The target, a polyketide cyclase/dehydrase from Actinomycetes: MPLVTDSSITINAPADVVWRVLTDFDAYGEWNPFQVECSSTLVPGAPIDMRFELGPGGLKHKREYIVDVTPGSTFAYSMKPAPLGTVRSLRRHTVVDLGDGRSRYDSHFEITGPVSGLVKLMFGKELIEKFAAVTAAIGPRAEALARG

The starting design, a 91-residue minibinder: PEDFLRALWAEDDLEVFTGPPSEEENREALEGFIYMMRDALAGRGPPTEEQLAAARALKRFYLGPPEDEDERYATFVQYARRYLRARRAAQ

Co-folded model of the target and the binder:
């Protein structure tokens, strides 16, 4: 019962501009409809701290850890492992240069492990919707930065 | 389903545990959560008090802030173990 979501969009902006949108964490509050604050040094093993609303109870602060980074191309982060691998997460962002000032952005998210079904029941629909909203916001932000 | 989610999201009064769980405690917690998920999928009626408490502990672990991560981890383990023991006692 894992939760897995993948999506892709084409963005009329150069890959380095899309990468900047994704990795300028201090600017997330200007455009990101889900993660309204974000902070990381973007180094494998380093924390990534995020603030967002998920479920009732207002703004949450969640810390995850950077898994890997290929500058200009991709990075991923995941939650600290639950006991004995009972639940794991992975969020990956990928930018592909299409040439001619255009890029493809690929969004990946998964929650796996023997108890992932409970996390999916609690948050699955809201997570899918909110990650889709982030994907929809990245293009316009990157395109605006490329023009200005 | 909706009643369970409503109860899961309601404010809870879980007992807080501290200290790192032992290897045996972690193993028991895994077994407890696996059984809890299997019981829920089998549709064995409304969740028991122990099942709801363990699910609430998982919620706290997943959504809680970094400042109390070790505490939330320990609480998660102990409630999973309580579910396992309650389940064994009912058999």

The binder's four helices covered a mostly hydrophobic site. One part of it was the target helix running from Val115 to Met122, with Phe123 just beyond. Another was a target loop carrying Met79, Lys80, Pro83 and Leu84, while the strand residues His61, Lys62 and Arg63 supplied a polar edge.

All structures and binding outcomes here were computed, not measured. Each mutant was made from the best design so far, the parent, and compared with it.

The first mutation was M37S, in the binder's second helix, and predicted affinity rose. Methionine had lain against target Val115, Gly117 and Leu118, whereas serine kept only Val115. Its neighbours took over, with binder Met36 reaching Leu118 and binder Leu41 reaching Gly117, although a few contacts were lost elsewhere. A smaller side chain may have let this helix settle more comfortably against the target. The mutant became the parent.

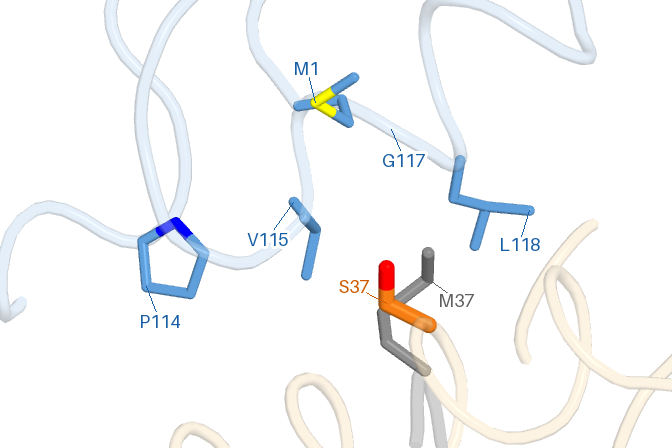
M37S beside target Met1, Pro114, Val115, Gly117 and Leu118, with the old side chain in gray, the new one in orange and target residues in blue. These views use one predicted model apiece and draw its polar contacts as dashes; the description keeps to bonds found in a majority of the models.

P1N left predicted binding about the same. Neither proline nor asparagine made lasting contact with the target from the binder's N-terminus, and the mutation was not kept.

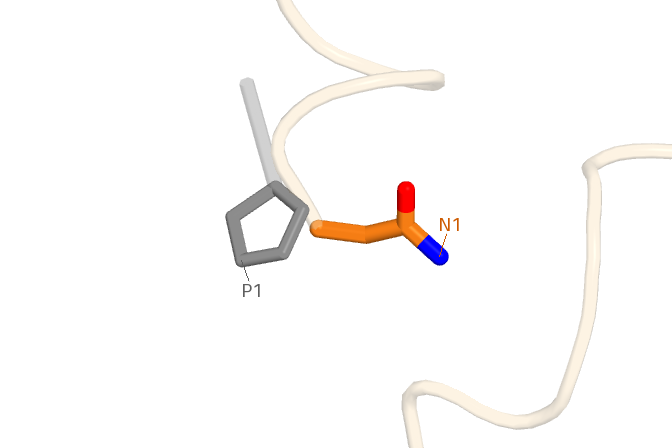
P1N, with no target residue near enough to draw.

With G64H, computed binding went down sharply. Gly64, in the loop after the binder's third helix, had only grazed target His61, and the mutant could not be placed reliably on the target. The loop may have needed glycine's small size or unusual backbone angles, but there were no trustworthy new contacts to confirm this. Glycine stayed.

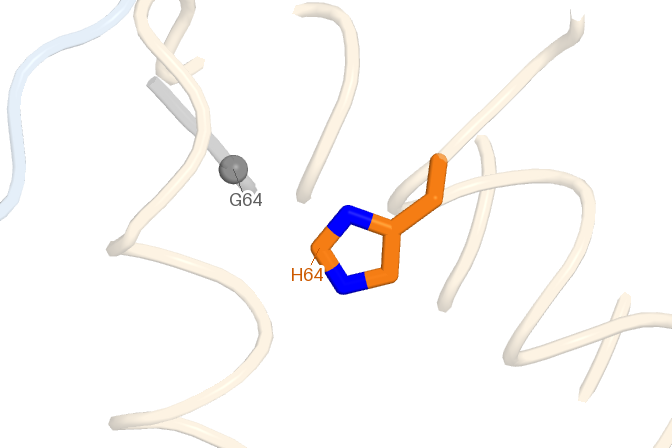
G64H laid onto the parent's pose, with no target residue close enough to show.

The double mutant M36Y and L63F was predicted to bind far more weakly. In the parent, binder Met36 had touched target Leu118, and binder Leu63 had rested against target Leu54 and Phe123. With both replaced, no dependable binding arrangement emerged. Either aromatic ring could have crowded the interface, but neither was tested alone, and both were dropped.

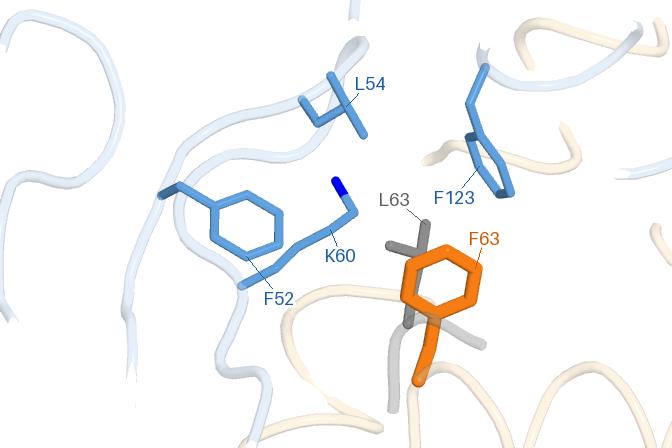
L63F with target Phe52, Leu54, Lys60 and Phe123.

L30A and Y62L came together, and predicted affinity rose by a wide margin. In the second helix, Ala30 kept leucine's contact with target Leu84 and added Pro83, while binder Arg27 and Ala29 also reached that loop. In the third helix, Tyr62 had leaned on target Lys62, Met79 and Phe123. Leucine retained the latter two, added target Val119 and hydrogen-bonded to Lys62 through its backbone. A closer approach to the target loop was a plausible cause, though this mutant alone could not divide the credit. Both mutations were carried forward.

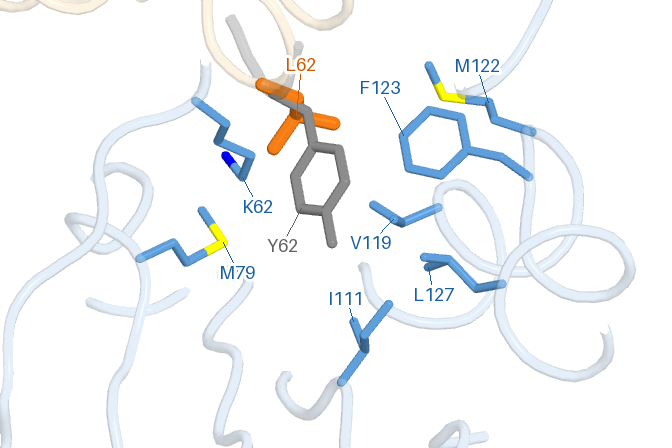
Y62L among target Lys62, Met79, Ile111, Val119, Met122, Phe123 and Leu127.

Predicted binding was weaker with E69R, in the fourth helix. Glutamate had hydrogen-bonded to target Tyr65 and lain alongside target Lys80. Arginine stayed by Lys80 but bonded to the backbone of target Pro81 instead, and binder Ala29, Phe33 and Phe61 each lost some contact with that loop. Putting a positive charge beside a lysine probably contributed, and the parent kept Glu69.

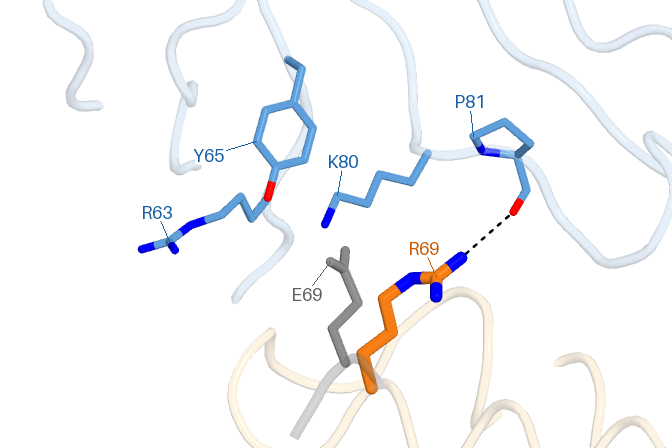
E69R near target Arg63, Tyr65, Lys80 and Pro81.

L5F, in the first helix, made no real difference to computed binding. Leucine had touched target Leu121, and phenylalanine touched Met122 instead. This looked like an even trade of hydrophobic contacts, and Leu5 remained.

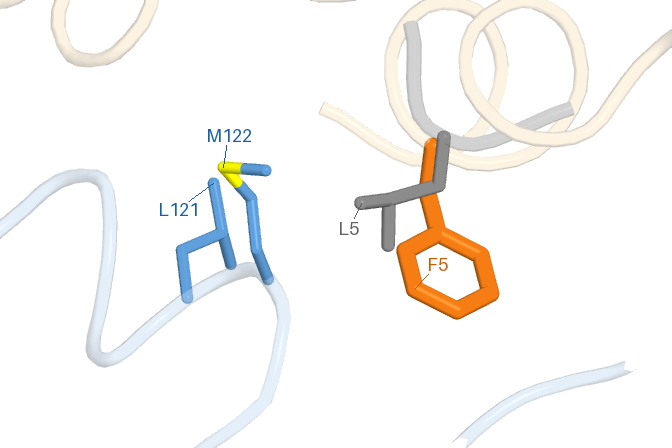
L5F next to target Leu121 and Met122.

The A40I mutant was predicted to bind more tightly. From the second helix, alanine had scarcely reached target Leu118, but isoleucine sat against it. Binder Leu41 also gained Leu118 as Met36 let it go, and binder Phe4 picked up target Leu121. The larger, branched side chain probably filled a hydrophobic gap, and it joined the parent.

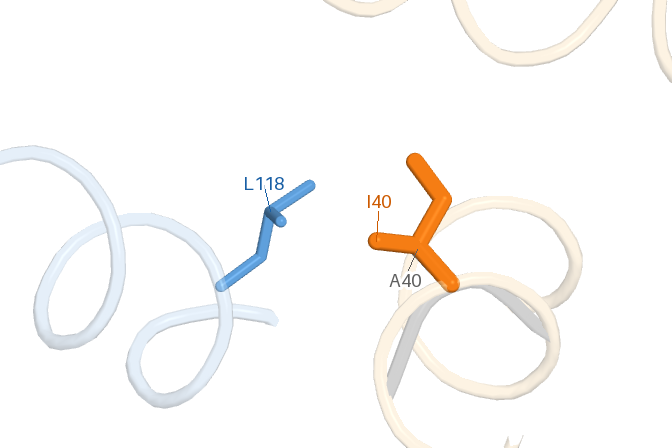
A40I with target Leu118.

F33L, in the same helix, made predicted binding stronger. Phenylalanine had contacted target Ala82, Thr86, Val87 and Val115, while leucine touched only Pro83. Elsewhere, binder Lys59 regained target Met122 and binder Glu69 lost its packing against target Tyr65. The shrinking footprint did not explain the gain, though the rigid ring may have been an awkward fit. Leu33 was kept.

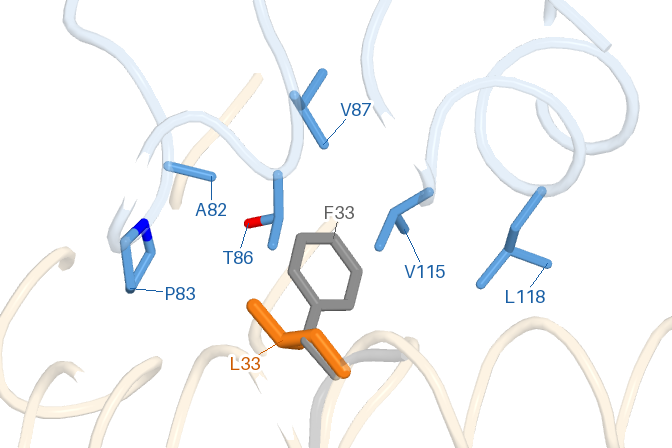
F33L among target Ala82, Pro83, Thr86, Val87, Val115 and Leu118.

When I40M was paired with L62V, predicted affinity fell. Met40 still met target Leu118, as isoleucine had. Val62 preserved the backbone hydrogen bond to target Lys62 and the contact with Phe123, but no longer reached Met79 or Val119. Valine may have been too short, although methionine's flexibility could also have carried a cost. Neither was retained.

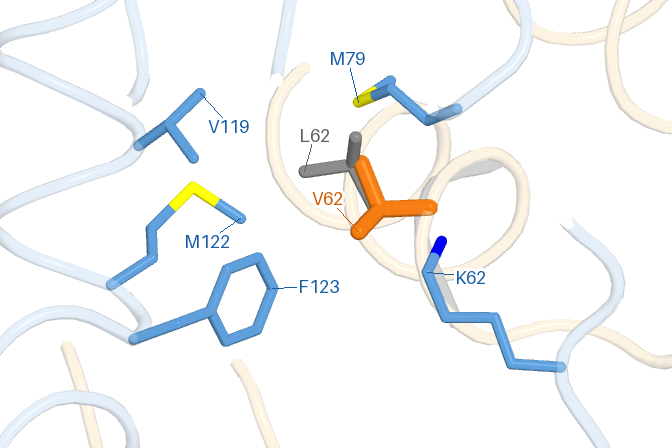
L62V with target Lys62, Met79, Val119, Met122 and Phe123.

A55E, in the third helix, sent computed binding down. Alanine had brushed target Met122, whereas glutamate found no stable partner, and binder Leu5 and Lys59 both lost Met122 even as Phe4 and Leu62 gained it. An unpaired charge was probably unwelcome beside this greasy patch, and Ala55 stayed.

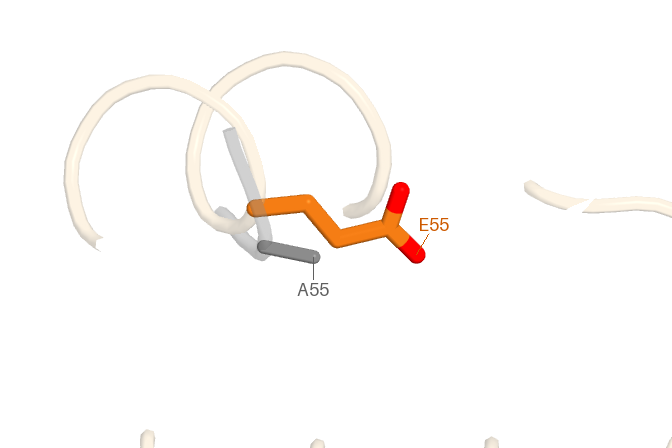
A55E, with no target residue within drawing range.

Predicted affinity rose with F76L, in the fourth helix. Both side chains rested on target Pro83, and the only other change was that binder Lys59 lost target Met122, so the contacts offered no clear explanation. Perhaps a less bulky residue was easier to accommodate beside the loop. This mutant became the parent.

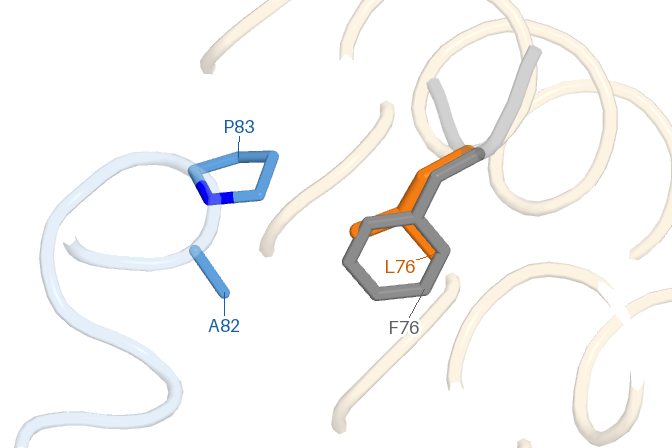
F76L beside target Ala82 and Pro83.

S37G was predicted to bind about as tightly as the parent. Serine had by now been touching target Val115 and Leu118, and glycine only skimmed Leu118. This suggested that being small mattered more here than anything serine's hydroxyl did. Ser37 was retained.

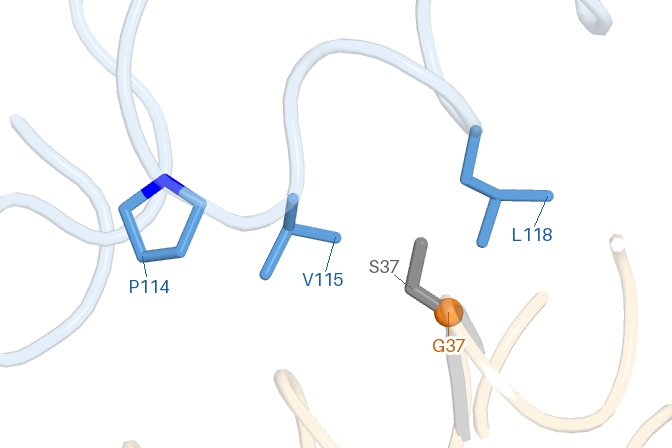
S37G near target Pro114, Val115 and Leu118.

Computed binding held steady with L76E. Glutamate lay against target Pro83 just as leucine had, while binder Trp9 lost target Phe123. Since a charged residue served about equally well, the earlier gain at this position probably came from removing the ring. The parent kept Leu76.

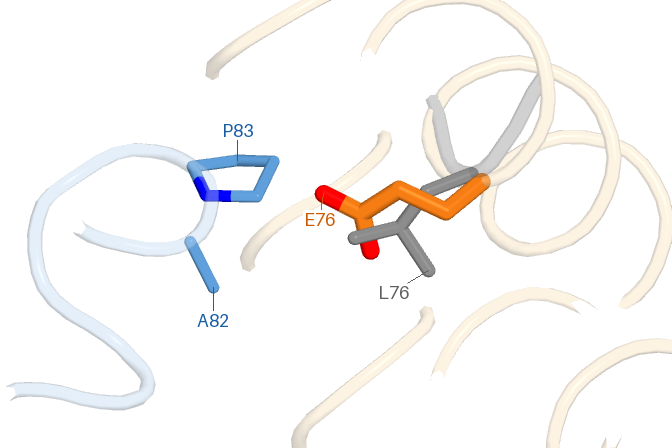
L76E beside target Ala82 and Pro83.

L62Y restored the starting tyrosine, and predicted affinity was essentially unchanged. Tyrosine lacked the backbone hydrogen bond to target Lys62 but still touched that residue, along with Met79, Val119, Phe123 and now Ile111. This pointed to L30A as the likelier source of the large gain from L30A and Y62L, with the caveat that the parent had changed since then. Leu62 stayed.

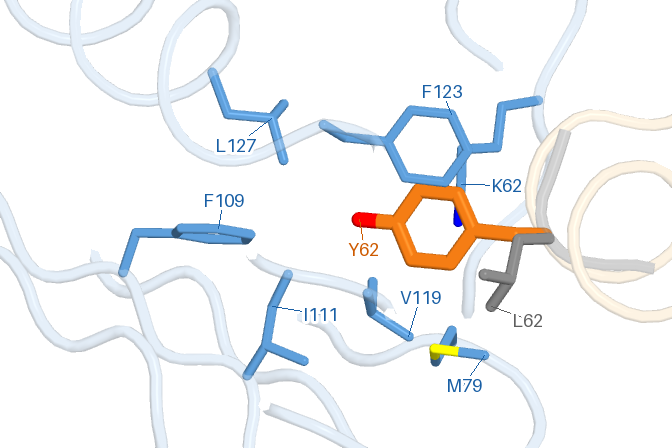
L62Y among target Lys62, Met79, Phe109, Ile111, Val119, Phe123 and Leu127.

With P65G, in the loop between the third and fourth helices, predicted binding stayed level. Proline had made only glancing contact with target His61, while glycine formed a backbone-to-backbone hydrogen bond with it. Added flexibility may have offset the new bond, and the mutation was not adopted.

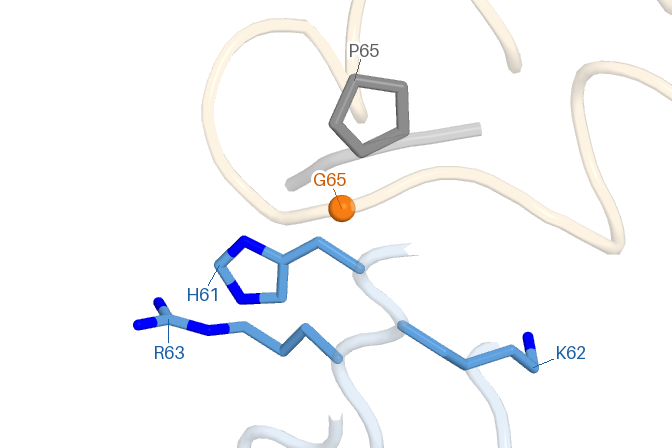
P65G with target His61, Lys62 and Arg63.

The best design overall carried L30A, F33L, M37S, A40I, Y62L and F76L. It was predicted to bind far more tightly than the start, with a confidently modelled interface.

Its sequence: PEDFLRALWAEDDLEVFTGPPSEEENREAAEGLIYMSRDILAGRGPPTEEQLAAARALKRFLLGPPEDEDERYATLVQYARRYLRARRAAQ

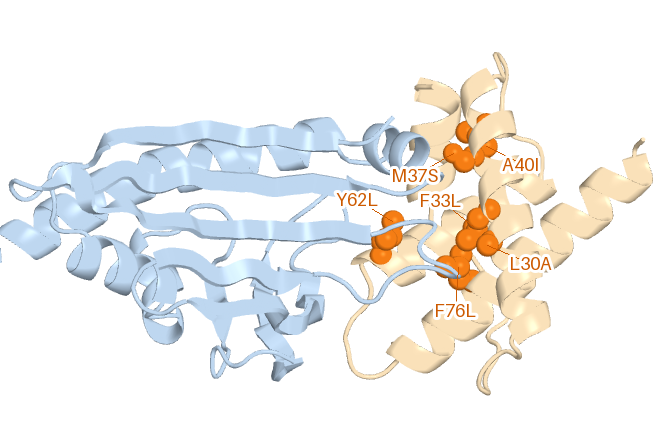
The whole final complex, with the target in pale blue, the binder in pale orange and side chains that differ from the start as orange spheres.

For this target, the predictions favored a hydrophobic face with carefully sized side chains. Binder Phe4, Leu5, Leu8, Ile40, Leu41 and Leu58 covered the target helix around Leu118, Leu121 and Met122, while binder Ala30, Leu33, Phe61 and Tyr73 held the loop around Pro83. Small residues suited binder position 37 and probably 30, whereas position 40 preferred isoleucine to alanine. Leucine beat phenylalanine at 33 and 76, and glutamate also served at 76. Position 62 accepted leucine or tyrosine, both long enough to reach target Met79. At the polar edge, the predictions favored glutamate over arginine at binder position 69, beside target Tyr65 and Lys80. They argued against glutamate at binder position 55, histidine in place of Gly64, methionine at 40 combined with valine at 62, and aromatic rings at 36 and 63 together.